# Mutating a minibinder against a STAS/SEC14 domain protein

The target is a STAS/SEC14 domain-containing protein from Flavobacteriaceae.

Target sequence: MPNKIEHTVYPEYIEITMYGTILPSVEKAEALQRWSKILDLCKKENRKKVLAVSHFEGVYQIDTSFNLVENAGKLGWDHSYKLALVVEDKERFLRLMFIETAMIQYGYEMKLFDKKRAAIKWLLE

Starting binder: DIERELSDLIREAKKAIIEMFDNGPDEDEIDVFIDLFEEIRQLFRDSSRRSDRVQRFFRLFENLFRRLLRRQ

Here is the predicted structure of the unmutated complex.
Amino acid sequence: MPNKIEHTVYPEYIEITMYGTILPSVEKAEALQRWSKILDLCKKENRKKVLAVSHFEGVYQIDTSFNLVENAGKLGWDHSYKLALVVEDKERFLRLMFIETAMIQYGYEMKLFDKKRAAIKWLLE
Amino acid sequence: DIERELSDLIREAKKAIIEMFDNGPDEDEIDVFIDLFEEIRQLFRDSSRRSDRVQRFFRLFENLFRRLLRRQ
Repeated sequence: MPNKIEHTVYPEYIEITMYGTILPSVEKAEALQRWSKILDLCKKENRKKVLAVSHFEGVYQIDTSFNLVENAGKLGWDHSYKLALVVEDKERFLRLMFIETAMIQYGYEMKLFDKKRAAIKWLLE
Repeated sequence: DIERELSDLIREAKKAIIEMFDNGPDEDEIDVFIDLFEEIRQLFRDSSRRSDRVQRFFRLFENLFRRLLRRQ
């Protein structure tokens, strides 16, 4: 599955859909690059409410995910952003609960969902 | 002792996970958490020379705990 980011702009939020396969040898750099691109799209389209739908194959090591959270501010992800992350895969969902907790502890507004409809409802509250 | 504190947190996390599922976690769910806990132990070992990072790690793990308990 080639890496791909698609986006659709709605009046109140931006929807970003992500595809790809996680490659262990480069996963930290790849994760930083992907979220930097996502943030660039959010800035270009002037949207701070973000619906991210993840269709990745594989899982990040937990240190990769923690590194991304530690560097979120350096990427330009400030506290004005609201992120709904949709992950339908059970294994990735359970592992990403740690990342949701970490983001909240760093003061970011983020929530994890297994269904897109619930994520949109939360995002627009 | 940081290693003892980590072992205590993992023990409490295992108990909370068992209680979070109505009939306990299934075999696939157990495997996910075993892998996650081992990755966490390795992250602790890799970070042992930086006590501020270890403390943030313990707080993150503790908060995951509370969230799992509340998802019932």

All structures and binding changes described here are computational predictions, not experimental observations.

Step 1. The mutations N23→K and V32→T may render the binder less potent than the starting design. One adds a positive charge to helix 1, and the other puts a hydroxyl in place of a methyl group on helix 2. Neither design can be placed reliably on the target, so contacts cannot explain the difference. The starting design remains the incumbent, the best so far.

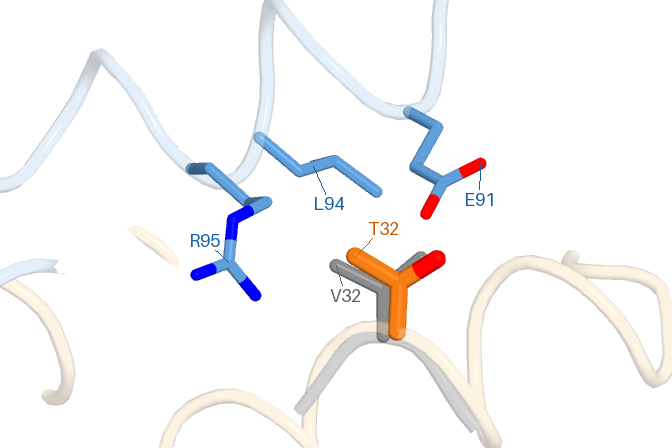
V32→T is shown with target E91, L94 and R95, the old side chain in gray, the new in orange and the target residues in blue. Dashes in these pictures mark polar contacts in a single prediction; a bond that most other predictions lack is treated as absent in the text.

Step 2. According to the structural model, R53→D, R56→K and F57→M greatly increase binding. The binder now docks in a definite orientation, with all three new helix 3 residues against target F66. Flexible methionine and the aliphatic stem of lysine plausibly fit well around an aromatic ring, although no single mutation can be credited. This variant becomes the incumbent.

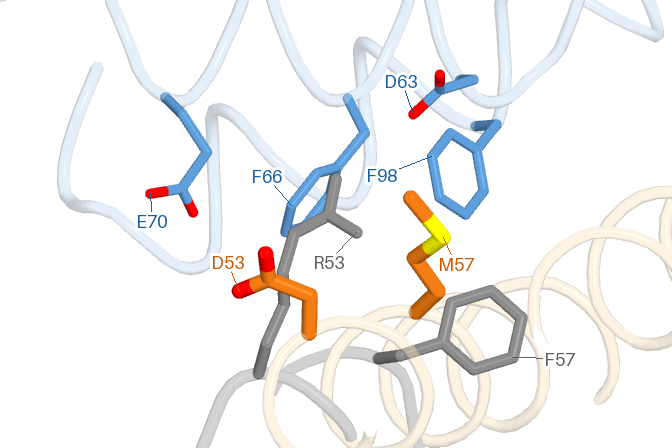
R53→D and F57→M are shown with target D63, F66, E70 and F98.

Step 3. Here is what E29→W, D53→G and N63→Y do to the binder: they sharply lower its predicted affinity. In the incumbent, E29 rests on target L94, D53 rests on target F66, and N63 grazes target T101 and Q105. The variant has no dependable docked position. Glycine removes a packing side chain and may loosen helix 3, while the two aromatic rings may be hard to accommodate.

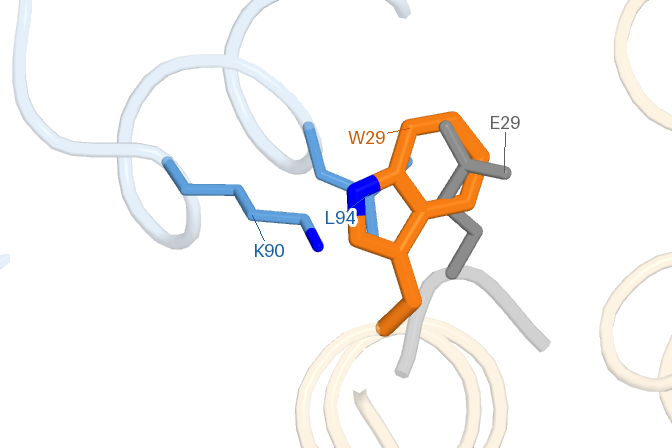
E29→W is shown with target K90 and L94.

Step 4. The incumbent receives K56→I, L60→D and N63→S, and the computed outcome is a steep decline in binding. Binder L60 lies among target F66, F98, T101, A102 and Q105, with binder K56 also against that first phenylalanine. The variant's placement is uncertain. Burying a carboxylate in this largely nonpolar patch is a likely cost, though the other two mutations may contribute.

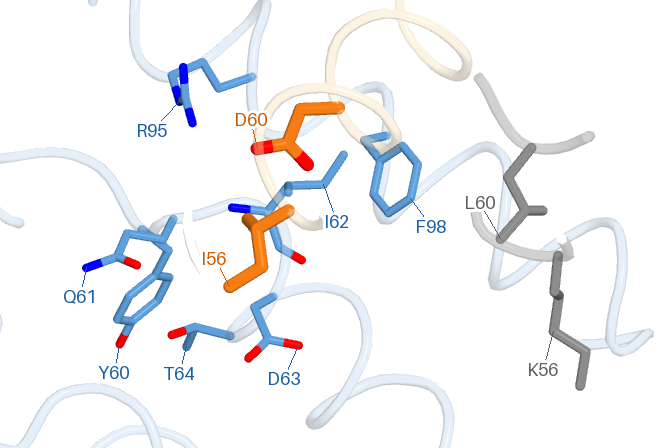
L60→D and K56→I are overlaid on the earlier design's pose, with target residues including I62, D63, R95 and F98.

Step 5. Together, E29→R, L64→A and L68→I may leave the binder far less potent than the incumbent. Both original leucines touch target M97, and binder L64 also reaches target F98. Alanine is probably too short to cover this hydrophobic surface, and the arginine reverses a charge near target L94. No clear binding mode survives to separate these effects.

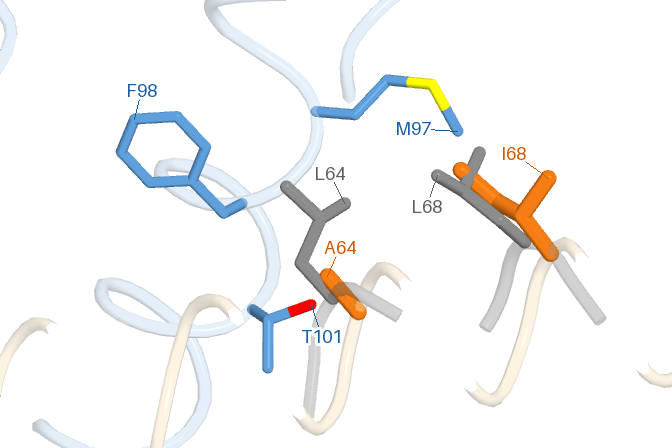
L64→A and L68→I are shown with target M97, F98 and T101.

Step 6. In the model, L36→E and K56→Q strongly decrease binding. Binder L36 sits against target I62, and binder K56 against target F66; after mutation, the docking is unresolved. Glutamate is a poor partner for isoleucine, which could account for the loss, but the glutamine cannot be ruled out.

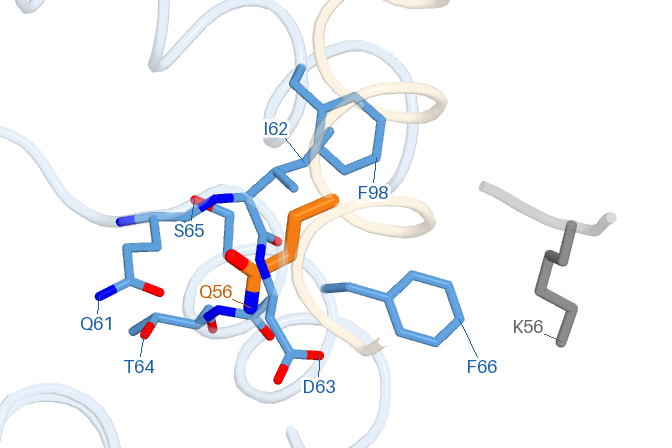
K56→Q is overlaid on the earlier design's pose, with target residues including I62, D63, F66 and F98.

Step 7. What D28→S, E39→R and F61→M do is lower predicted affinity by a wide margin. Binder D28 and F61 only brush the target. Binder E39, by contrast, lies against target I62, accepts a hydrogen bond from its backbone and forms a salt bridge with target R95. Arginine cannot accept that bond and would repel R95, a plausible reason why the variant finds no settled position.

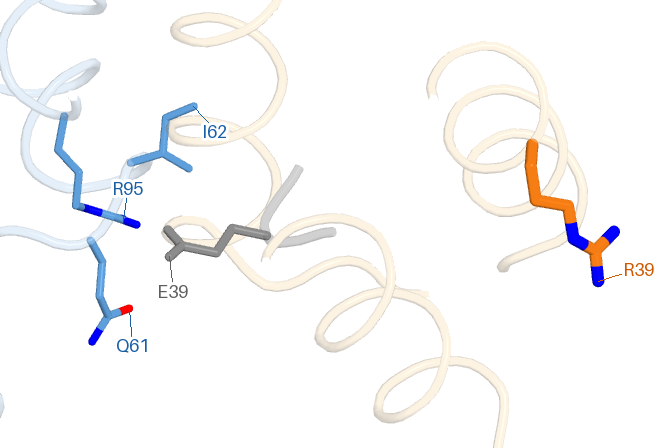
E39→R is overlaid on the earlier design's pose, with target Q61, I62 and R95.

Step 8. The mutations I18→D, E29→F and R49→S are made, and the modelled result is a large drop in binding. From a binder loop, R49 pairs with target D63 and leans on target F66, a reach that serine lacks. Binder I18 has no lasting target contact, but a charge there might disturb the binder's fold. The variant cannot be docked with confidence, so the part played by F29 is also unknown.

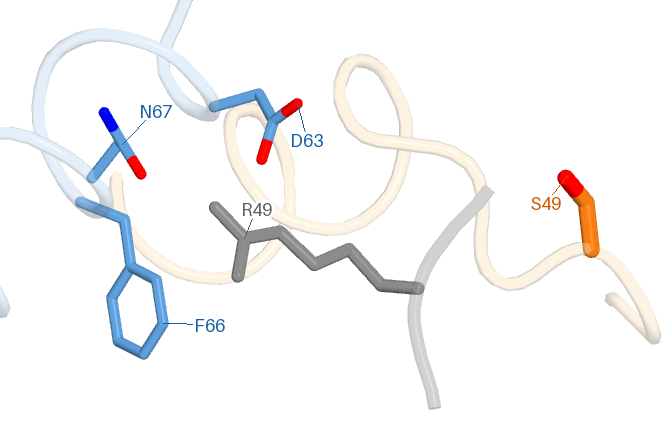
R49→S is overlaid on the earlier design's pose, with target D63, F66 and N67.

Step 9. Introducing L60→I and N63→I may make the binder much less potent. Binder L60 occupies the patch around target F66 and F98, while binder N63 lies at its polar edge, by target T101 and Q105. The first mutation alters only shape, whereas the second removes an amide that may suit that edge. With the variant's orientation undetermined, the cause stays open.

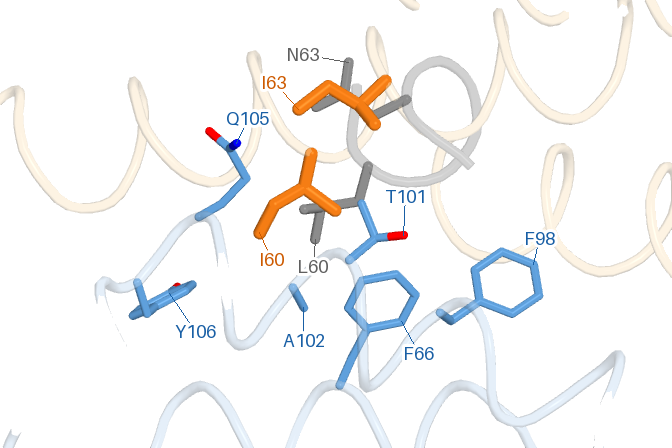
L60→I and N63→I are shown with target F66, F98, T101, A102, Q105 and Y106.

Step 10. According to the model, I40→Y and L60→W greatly decrease binding. Binder I40 meets target I62, and binder L60 is already closely surrounded by target F66, F98 and their neighbors. Large aromatic rings may overfill either site, and the variant has no well-defined fit.

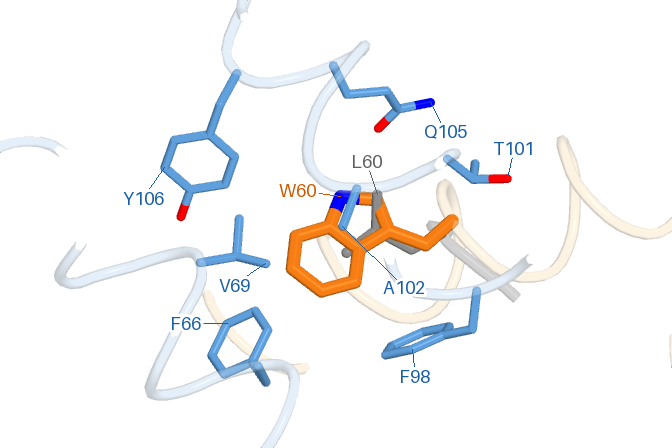
L60→W is shown with target residues including F66, V69, F98 and Y106.

Step 11. Here is the effect of P25→F and L60→I: they raise predicted affinity substantially. Binder I60 keeps the leucine's contacts with target F66, F98, T101 and A102 but gives up Q105. That glutamine now takes a hydrogen bond from binder N63, and binder R67 gains packing against target E100. Binder F25 makes no persistent target contact, so any contribution may come through the shape of its loop. The two effects are not separated, but isoleucine at position 60 is evidently acceptable despite step 9. Both mutations pass into the new incumbent.

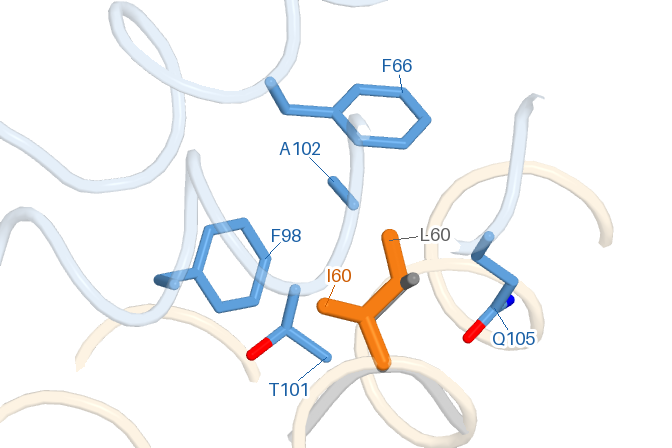
L60→I is shown with target F66, F98, T101, A102 and Q105.

Step 12. The new incumbent receives R49→M, N63→H and L64→I, and the predicted outcome is a severe decline. Binder M49 still touches target F66 but cannot keep the salt bridge to target D63. Binder H63 trades the hydrogen bond to target Q105 for contact with T101, and binder R67 loses its packing against target E100. New contacts, from binder I64 to target F98 and binder V32 to target E91, apparently do not repay the polar losses.

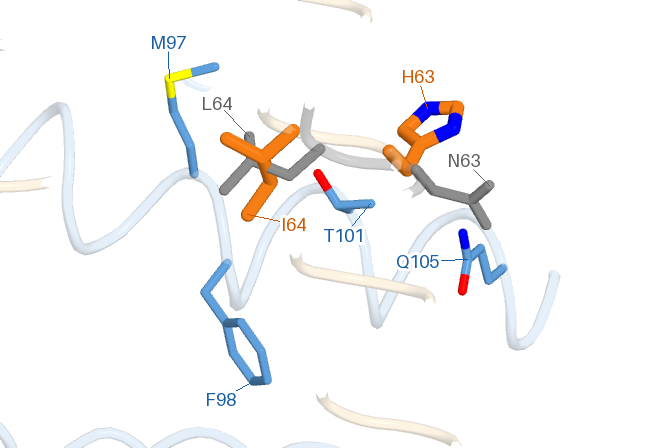
L64→I and N63→H are shown with target M97, F98, T101 and Q105.

Step 13. The combination E39→F, K56→Q and R67→K may render the binder far less potent. The three original residues form salt bridges with target R95, E70 and E100, respectively, and binder R67 also hydrogen-bonds to target T101. Two of these charges vanish and the third moves to a shorter side chain, which may be why no reliable complex emerges.

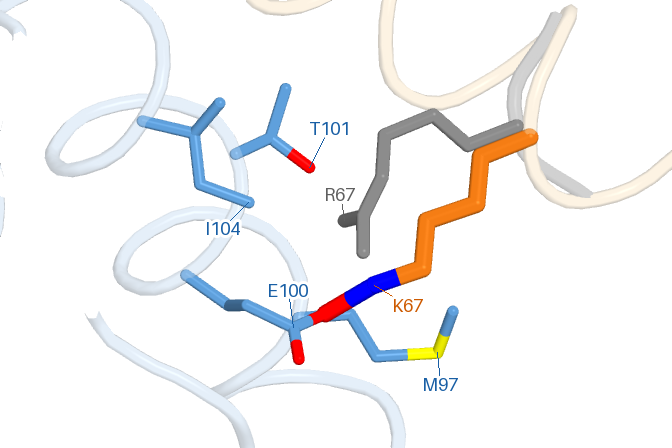
R67→K is shown with target M97, E100, T101 and I104.

Step 14. The model indicates that E29→Y and M57→I decrease binding. Binder Y29 retains contact with target L94 and, along with binder D28, now presses on target K90. Binder I57 meets target F66 and F98, as methionine does. These contacts do not explain the decline; losing a negative charge near target K90, or methionine's flexibility, might.

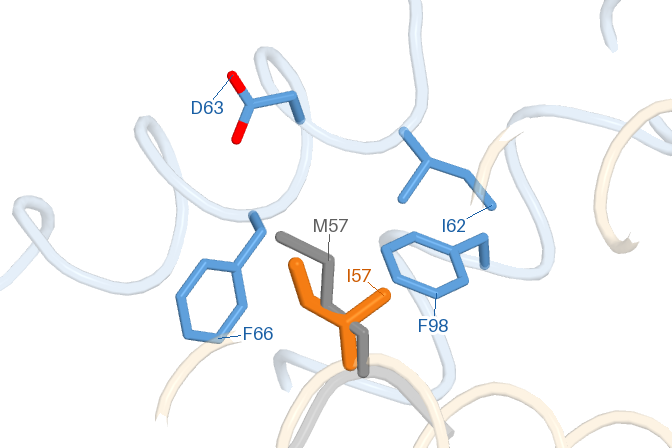
M57→I is shown with target I62, D63, F66 and F98.

Step 15. What L64→K and L68→V do is lower computed affinity sharply. Binder K64 gains a salt bridge to target E100, but lies against the nonpolar target residues M97 and F98, while the shorter V68 scarcely reaches M97. Some packing is gained elsewhere, yet binder R49 and D53 both leave target F66. The new ion pair seems a poor exchange for the original fit.

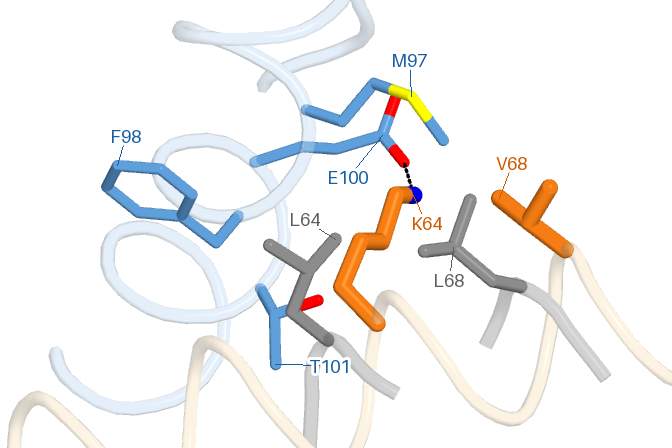
L64→K and L68→V are shown with target M97, F98, E100 and T101.

Step 16. The mutations S48→L and N63→I are made, and the expected outcome is a large decline in binding. Binder position 48 has no steady target contact before or after. Binder I63 touches target T101 and Q105 but cannot keep the hydrogen bond to the latter, and the binder docks differently. Together with steps 9 and 12, this suggests that asparagine matters here, although it is never mutated alone.

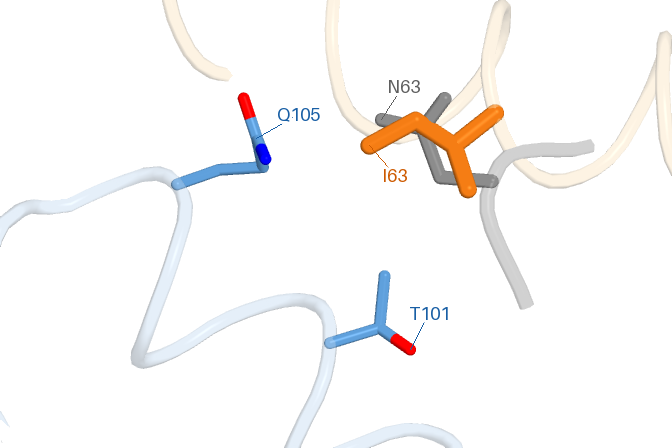
N63→I is shown with target T101 and Q105.

Step 17. The pair V32→T and L68→V may make the binder less potent than the incumbent. Binder T32 keeps valine's contact with target L94 but loses the one with R95, while binder V68 still meets target M97. A more polar residue at one site and a smaller one at the other probably weaken hydrophobic packing.

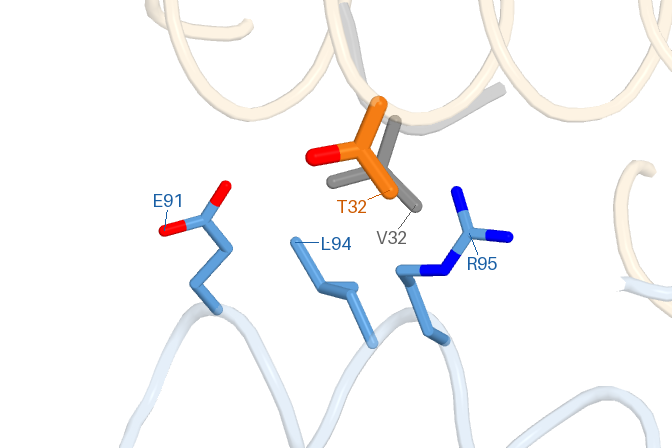
V32→T is shown with target E91, L94 and R95.

The best design is the incumbent from step 11, which carries P25→F, R53→D, R56→K, F57→M and L60→I. It has a confidently modelled interface and is predicted to bind far better than the starting design.

Final binder: DIERELSDLIREAKKAIIEMFDNGFDEDEIDVFIDLFEEIRQLFRDSSRRSDDVQKMFRIFENLFRRLLRRQ

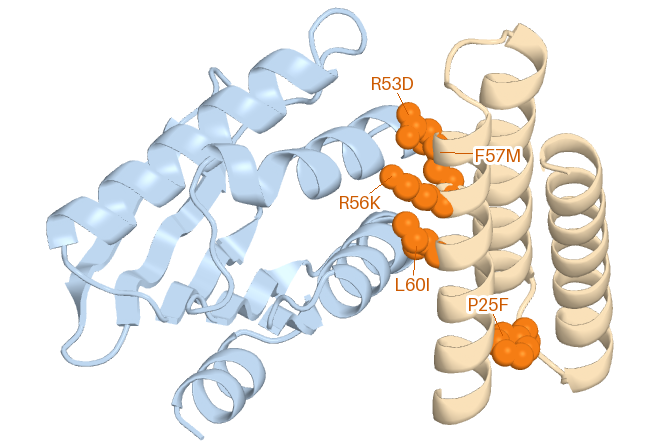
The final complex is shown with the target in pale blue, the binder in pale orange and the side chains that differ from the start as orange spheres.

The predictions favor a binder that covers this target's nonpolar surface with medium-sized aliphatic side chains. On binder helix 3, M57 and I60 meet target F66 and F98, while L64 and L68 cover target M97. On helix 2, L36 and I40 meet target I62, and V32 rests on target L94 and R95.

Around this center, the predictions favor matched polar partners. Binder E39 pairs with target R95 and the backbone of target I62, and binder N63 with target Q105. Binder D26, R49, K56 and R67 form salt bridges with target K90, D63, E70 and E100, respectively. Binder R49, D53 and K56 also help enclose target F66.

Because every step combines mutations, the lessons for individual positions remain inferences. The predictions argue against charges at binder positions 36, 60 and 64, bulky aromatics at 29, 40 and 60, shorter side chains at 64 and 68, and giving up the polar partnerships at 39, 49, 56 and 63 for extra packing.